The target is an ArsR family transcriptional regulator from Hyphomicrobiales.

Target sequence: MSFASRLEEEARLVILRVLAEQPDLRVNSSMLRDELDALWGINRTRDWLHVQLGWLAEMGAITVQDVATVKIATLTARGLDHVERRIVLPGVKRPSPPEA

Starting nanobody sequence: QVQLQESGGGLVQPGGSLRLSCAASGFIDPSYFMSWVRQAPGEGREWVSSIRVGDGRTYYDDSVKGRFTIARDNVKNTLYLLMDSLKSDDTAVYYCTTSIGLNGGIDSSDVWGQGTQVTVSS

A model of the two together, with the target as the first chain:
Amino acid sequence: MSFASRLEEEARLVILRVLAEQPDLRVNSSMLRDELDALWGINRTRDWLHVQLGWLAEMGAITVQDVATVKIATLTARGLDHVERRIVLPGVKRPSPPEA
Amino acid sequence: QVQLQESGGGLVQPGGSLRLSCAASGFIDPSYFMSWVRQAPGEGREWVSSIRVGDGRTYYDDSVKGRFTIARDNVKNTLYLLMDSLKSDDTAVYYCTTSIGLNGGIDSSDVWGQGTQVTVSS
Repeated sequence: MSFASRLEEEARLVILRVLAEQPDLRVNSSMLRDELDALWGINRTRDWLHVQLGWLAEMGAITVQDVATVKIATLTARGLDHVERRIVLPGVKRPSPPEA
Repeated sequence: QVQLQESGGGLVQPGGSLRLSCAASGFIDPSYFMSWVRQAPGEGREWVSSIRVGDGRTYYDDSVKGRFTIARDNVKNTLYLLMDSLKSDDTAVYYCTTSIGLNGGIDSSDVWGQGTQVTVSS
């Protein structure tokens, strides 16, 4: 498994976690890119992020709406189930179990 | 309910500058974002920039980063967009809006102002 593949799997989990923290379960892709860089150390282009969003949408973990130059991502129940460890989405890093 | 009123638009040459203002009347929860969204004729709405009310953290679309500056005056309850190095494709009506979360305000049932026209032409 390549470093690039591991980075993608980790970033996909982080994307789902950030979405789960939003009051409306939604992000615009430019704001998300900045959050990934500033808080998670994932410094990738918005185009790279759009590829990851497309991948997650194909897996049914999110929905994506194209709005001008950004994409609006919304977490689905299936995506939340992965974040909560109720299912396993192939190609997404598995969240760590809760401590205690 | 908060009301928003934009001002400061106008006609400017490429390379020029403008400062947009958005006066807010009423309370805006510190957990909310205030945003600038723009719309050119015949186009959909395009997110430009956001600021979180409570801590002042700022966000910019890549197309305006380094050229535009968002700021908020808490005392006057006024949002600003300082636009430098304007280009013809910045021509649009600019709207001030509020939103929750990291969505940028473009597709939510948020409060919107009336808009102010910015025209960049030679």

All structures and binding outcomes here are computational predictions, and none has been measured.

## Candidate 1: CDR3

Gly101Phe, Leu102Arg and Asp107Ala are together computed to be strongly unfavorable, so the starting design remains the baseline. The binder's Leu102 originally nestles among target Gln22, Val27, Met31 and Glu35, with backbone hydrogen bonds to target Gln22 and Asn28. The candidate cannot be placed reliably, perhaps because arginine brings charge into a partly hydrophobic site or phenylalanine crowds the loop.

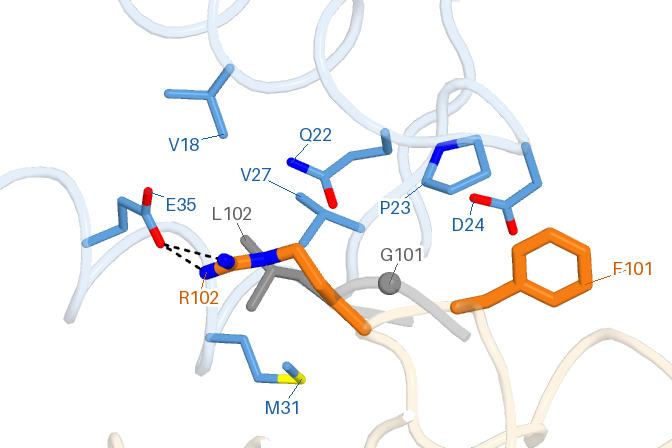
Leu102Arg and Gly101Phe near target Gln22, Val27 and Met31, with old side chains gray, new ones orange and target residues blue. Each close-up shows one of several predicted models, with close polar atoms joined by dashes; some don't hold up in repeat predictions, and the text doesn't count them.

## Candidate 2: CDR2 and CDR3

Combining Tyr59Gln, Leu102Phe and Ile106Leu is computed to be highly unfavorable. In the baseline, binder Tyr59 lies against target Met31 and Asp34, and binder Ile106 against target Val67 and Ile72. No dependable complex emerges. Both CDR3 substitutions preserve hydrophobicity, so their shape, or the lost tyrosine ring, may be responsible.

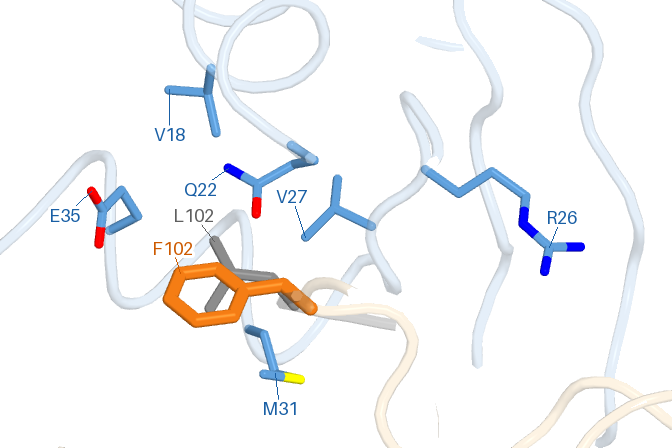
Leu102Phe among target Gln22, Val27, Met31 and Glu35.

## Candidate 3: CDR2 and CDR3

Tyr59Phe with Ile100Ser is computed to be favorable and becomes the baseline. Binder Phe59 still meets target Met31 and Asp34 but loses the hydrogen bond to Glu35. Binder Ser100 only grazes target Pro23, where isoleucine covered both Pro23 and Asp24. These reduced contacts do not explain the gain.

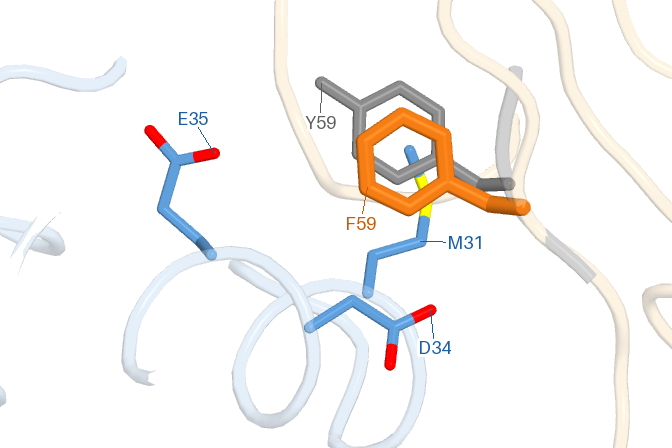
Tyr59Phe beside target Met31, Asp34 and Glu35.

## Candidate 4: CDR2 and CDR3

The pair Ser50Met and Asn103Leu is computed to be strongly unfavorable and is dropped. Its binding position is uncertain. Binder Ser50 already touches target Met31, so methionine may not fit, and leucine cannot reproduce the side-chain hydrogen bond from binder Asn103 to target Asp24.

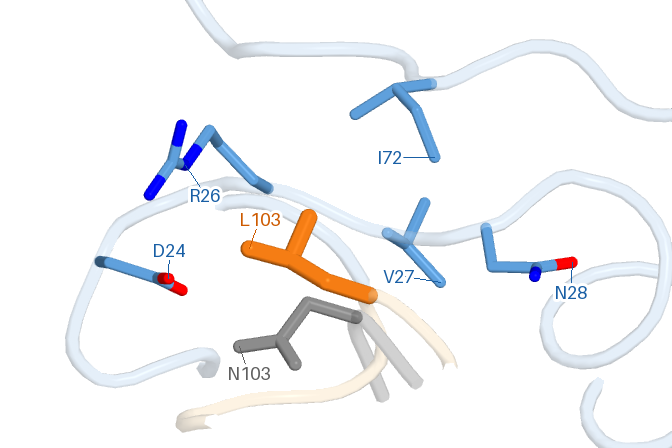
Asn103Leu near target Asp24, Arg26 and Asn28.

## Candidate 5: CDR2 and CDR3

Asp55Gly, Asn103Ala and Ile106Phe are computed to be favorable, and all three carry forward. Binder Ala103 trades the hydrogen bond to target Asp24 for contact with Arg26 and a backbone hydrogen bond to Asn28. Binder Phe106 keeps the hydrophobic contact with target Val67 and Ile72 and adds a backbone hydrogen bond to Arg26.

Nearby, binder Asp107 loses a salt bridge to target Arg26 and settles by Pro23 and Asp24, while the backbone of binder Ser108 bonds to target Asp24. Binder position 55 has no lasting contact before or after, so a reseated CDR3 is the likelier explanation.

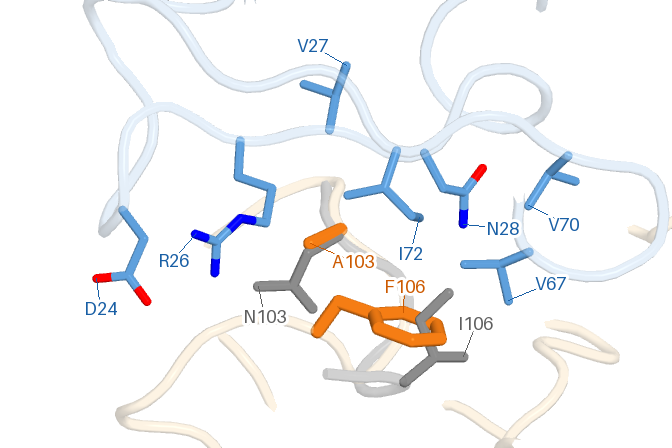
Asn103Ala and Ile106Phe with target Arg26, Asn28, Val67 and Ile72.

## Candidate 6: CDR1 and CDR2

With Phe33Tyr and Phe59Ser, the result is computed to be favorable, and both join the baseline. Binder Tyr33 stays against target Met31 and gains a hydrogen bond to Glu35. Binder Ser59 exchanges ring packing for a hydrogen bond to target Asp34. Hydroxyl groups plausibly suit this acidic stretch of helix. Binder Arg57 and Asp61 also gain contact with target Ala38 and Thr69, respectively.

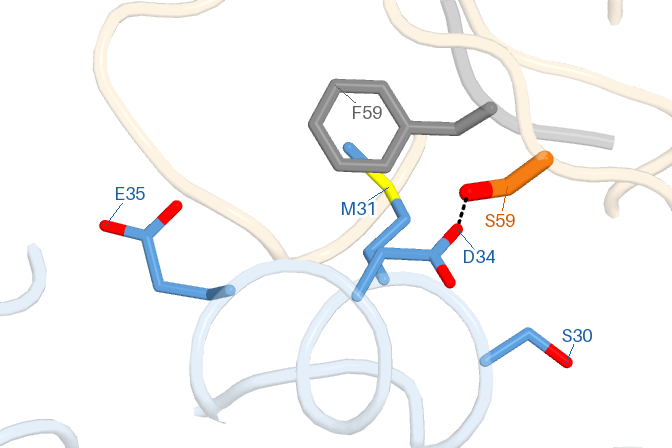
Phe59Ser beside target Ser30, Met31, Asp34 and Glu35.

## Candidate 7: CDR1 and CDR3

Tyr33Phe, Ala103Asn and Asp107Ser are computed to be unfavorable, leaving the baseline unchanged. Binder Phe33 lacks the hydroxyl that bonded to target Glu35, and binder Asn103 only skims target Arg26 and its surroundings. Binder Ser107 replaces a like-charge approach to target Asp24 with a hydrogen bond, apparently too little compensation.

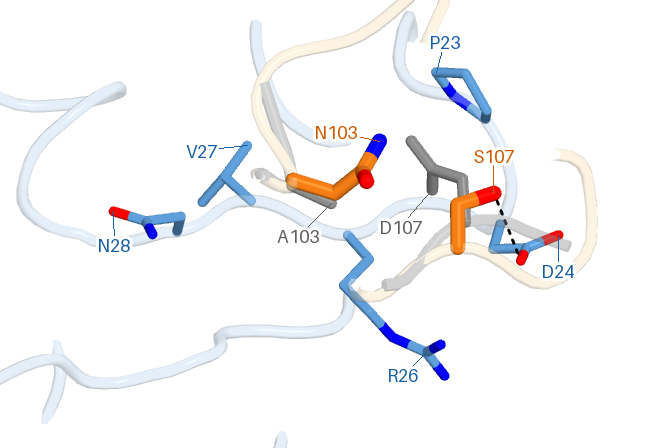
Ala103Asn and Asp107Ser near target Pro23, Asp24 and Arg26.

## Candidate 8: CDR2

Introducing Arg57Ser and Thr58Phe is computed to be unfavorable, and neither is kept. Binder Arg57 forms a salt bridge with target Glu35 and reaches Ala38, whereas serine does neither. Binder position 58 only brushes target Asp34 either way, which points to the missing arginine as the probable cause.

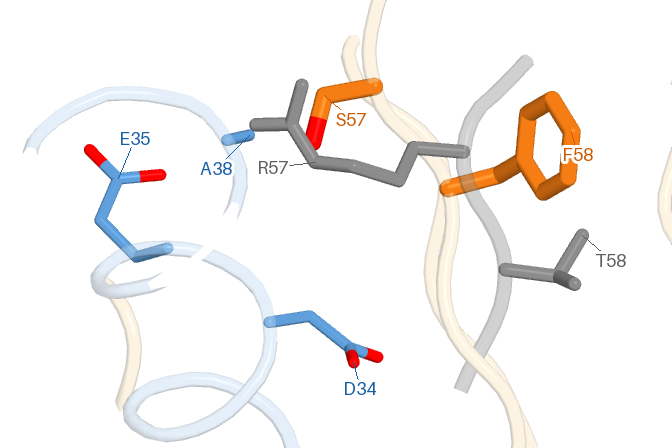
Arg57Ser and Thr58Phe with target Asp34, Glu35 and Ala38.

## Candidate 9: CDR2 and CDR3

Ser59Trp plus Leu102Trp is computed to be highly unfavorable against the baseline. Binder Trp59 covers target Met31 and Asp34 without serine's hydrogen bond. Binder Trp102 additionally reaches target Val18 but loses the backbone bond to Gln22. Binder Tyr33, Arg57 and Asp61 lose their respective links to target Glu35, Ala38 and Thr69, suggesting that the large rings shift the nanobody.

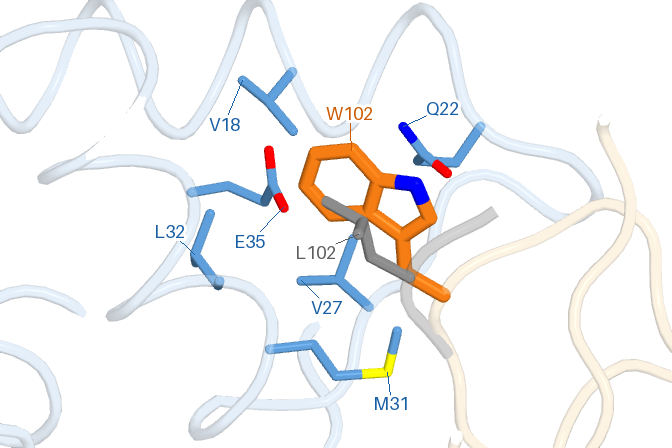
Leu102Trp among target Val18, Gln22, Val27 and Met31.

## Candidate 10: CDR3

Together, Ala103Asn and Phe106Leu are computed to be strongly unfavorable and are set aside. Binder Asn103 recovers its hydrogen bond to target Asp24 in place of contact with Arg26. Binder Leu106 still meets target Val67 and Ile72, but the backbone bond to Arg26 disappears. The same three links lost in candidate 9 also go, so the hold on target Arg26 may help position the wider interface.

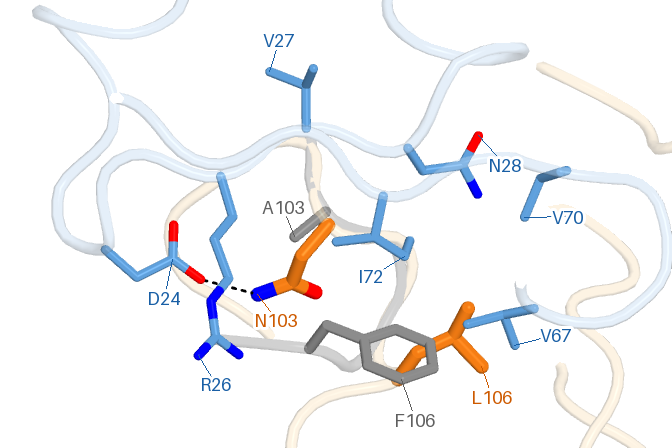
Ala103Asn and Phe106Leu with target Asp24, Arg26, Val67 and Ile72.

## Candidate 11: CDR2 and CDR3

Ser59Lys with Leu102Ile is computed to be very unfavorable, and the baseline stands. No trustworthy arrangement is predicted. Lysine may be too long to replace binder Ser59 against target Asp34, despite the complementary charge, and isoleucine's earlier branching may fit poorly against target Val27 and Met31.

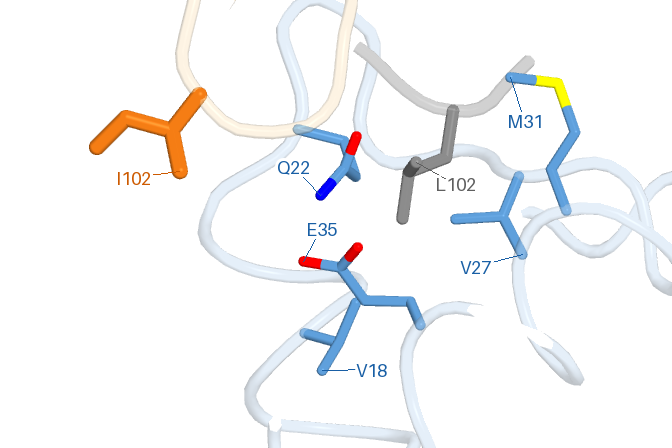
Leu102Ile, overlaid on the baseline's pose, near target Gln22, Val27 and Met31.

## Candidate 12: CDR3

The substitutions Ala103Asn and Asp107Gly are computed to be unfavorable and are not retained. Firm contacts from binder Ala103 to target Arg26, and from binder Asp107 to target Pro23 and Asp24, give way to glancing ones. Binder Asp61 gains a salt bridge to target Arg46, which seemingly cannot offset this and other losses, including binder Tyr33's bond to target Glu35.

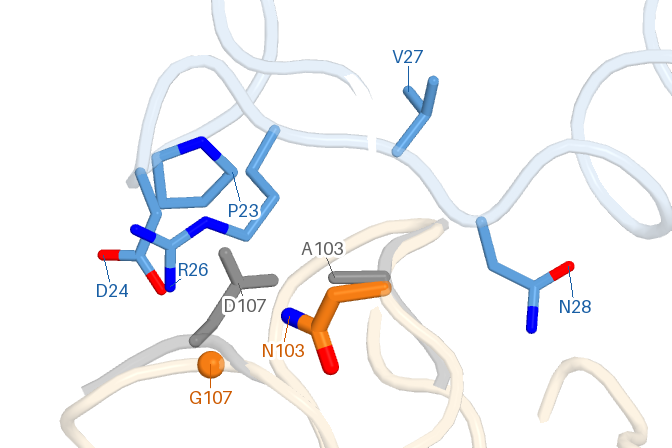
Ala103Asn and Asp107Gly beside target Pro23, Asp24 and Arg26.

## Candidate 13: CDR2 and CDR3

For Arg57Trp and Gly101Met, the outcome is computed to be strongly unfavorable relative to the baseline. The complex cannot be modelled with confidence. Tryptophan removes the charge that paired with target Glu35, while methionine may crowd the spot where binder Gly101 skirts target Gln22, Pro23 and Met31.

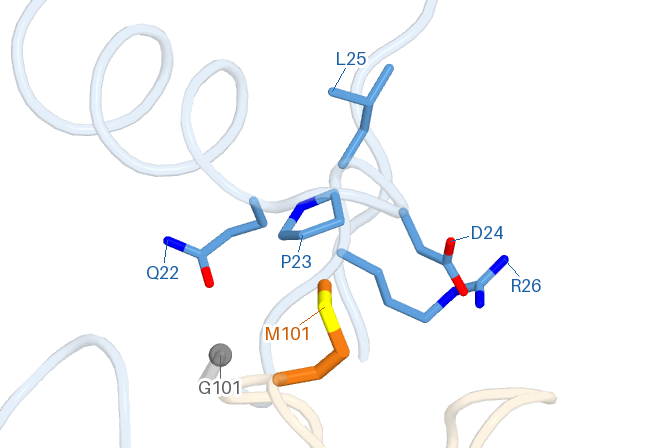
Gly101Met near target Gln22, Pro23 and Asp24.

## Candidate 14: CDR3

Ser100Phe and Gly101Val are computed to be highly unfavorable and are discarded. Both original binder residues make only light contact around target Pro23, and the candidate finds no reliable placement. Added bulk or the loss of glycine's flexibility could distort the loop that presents binder Leu102.

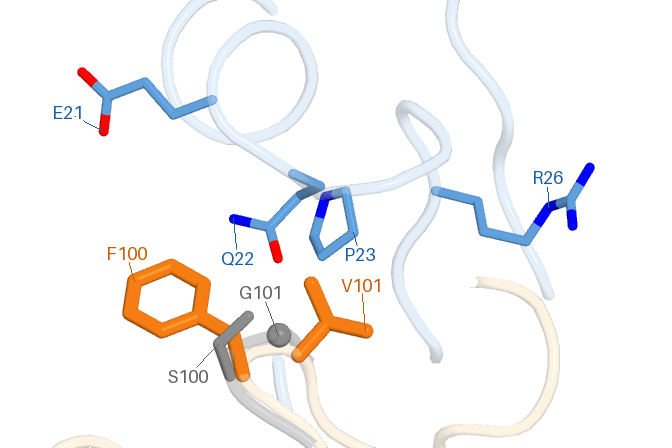
Gly101Val and Ser100Phe, overlaid on the baseline's pose, with target Glu21, Gln22 and Pro23.

## Candidate 15: CDR3

Pairing Leu102Ala with Ala103Tyr is computed to be very unfavorable, so the baseline holds. Binder Ala102 retains target Val27, Asn28 and Met31 but loses Gln22 and Glu35. Binder Tyr103 spreads over target Asp24, Arg26 and Ile72, hydrogen bonding to Arg26. Binder Asp61 and Asp62 gain salt bridges, yet binder Tyr33 loses its bond to target Glu35. An underfilled leucine site may outweigh the additions.

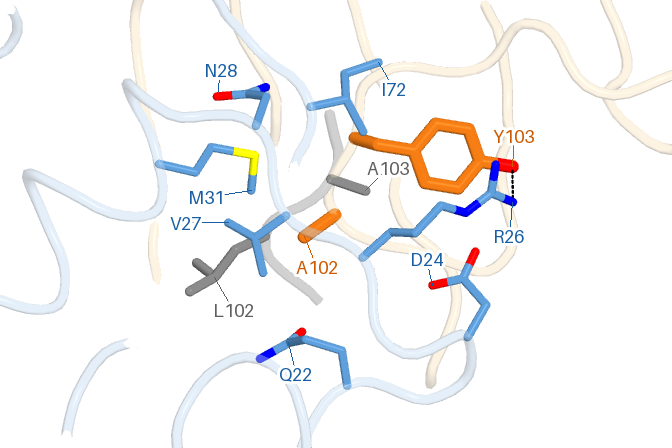
Leu102Ala and Ala103Tyr among target Gln22, Arg26, Val27 and Met31.

## Candidate 16: CDR3

Ala103Ser with Phe106Leu is computed to be strongly unfavorable and is not adopted. Binder Ser103 makes only faint contact with target Arg26. Binder Leu106 keeps target Ile72 but loses Val67 and the backbone bond to Arg26. As in candidate 10, a looser hold on these target strands is a plausible cause.

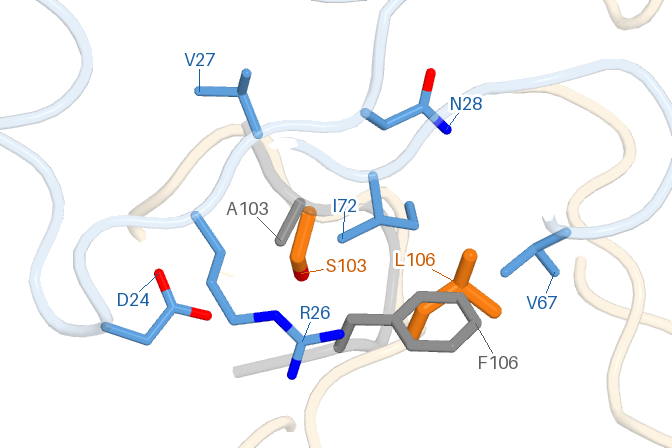
Phe106Leu and Ala103Ser near target Arg26, Val67 and Ile72.

## The resulting design and what the predictions favor

Candidate 6 is the best overall and is computed to be far more favorable than the start, with a confidently predicted interface. It carries Phe33Tyr, Asp55Gly, Tyr59Ser, Ile100Ser, Asn103Ala and Ile106Phe.

Final nanobody sequence: QVQLQESGGGLVQPGGSLRLSCAASGFIDPSYYMSWVRQAPGEGREWVSSIRVGGGRTSYDDSVKGRFTIARDNVKNTLYLLMDSLKSDDTAVYYCTTSSGLAGGFDSSDVWGQGTQVTVSS

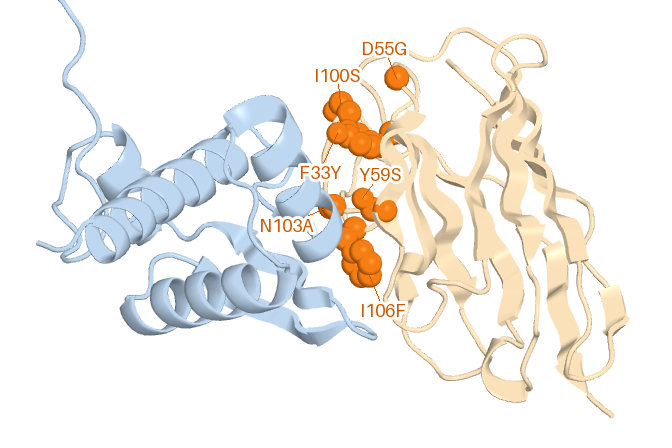
The final complex, with the target pale blue, the binder pale orange and side chains that differ from the start as orange spheres.

In CDR3, the predictions favor leucine at binder position 102, seated against target Val27 and Met31 with backbone bonds to Gln22 and Asn28. They favor small binder residues around it: Ser100, Gly101 and Ala103. An aromatic binder Phe106 covers target Val67 and Ile72, while binder Ser108 hydrogen bonds to target Asp24.

Along the target's acidic helix, the predictions favor hydrogen-bond donors and a well-placed positive charge: binder Tyr33 and Arg57 for target Glu35, and a compact binder Ser59 for target Asp34. Binder Trp47 and Ser50 flank target Met31, and binder Asp62 pairs with target Arg46, although positions 47 and 62 are never varied.

Every candidate combines substitutions, so individual preferences remain inferences. On that footing, the predictions argue against replacing binder Leu102, enlarging Gly101 or Ser50, shrinking Phe106 to leucine, or removing the charge of Arg57. They also disfavor bulky side chains that add contact at the expense of existing hydrogen bonds.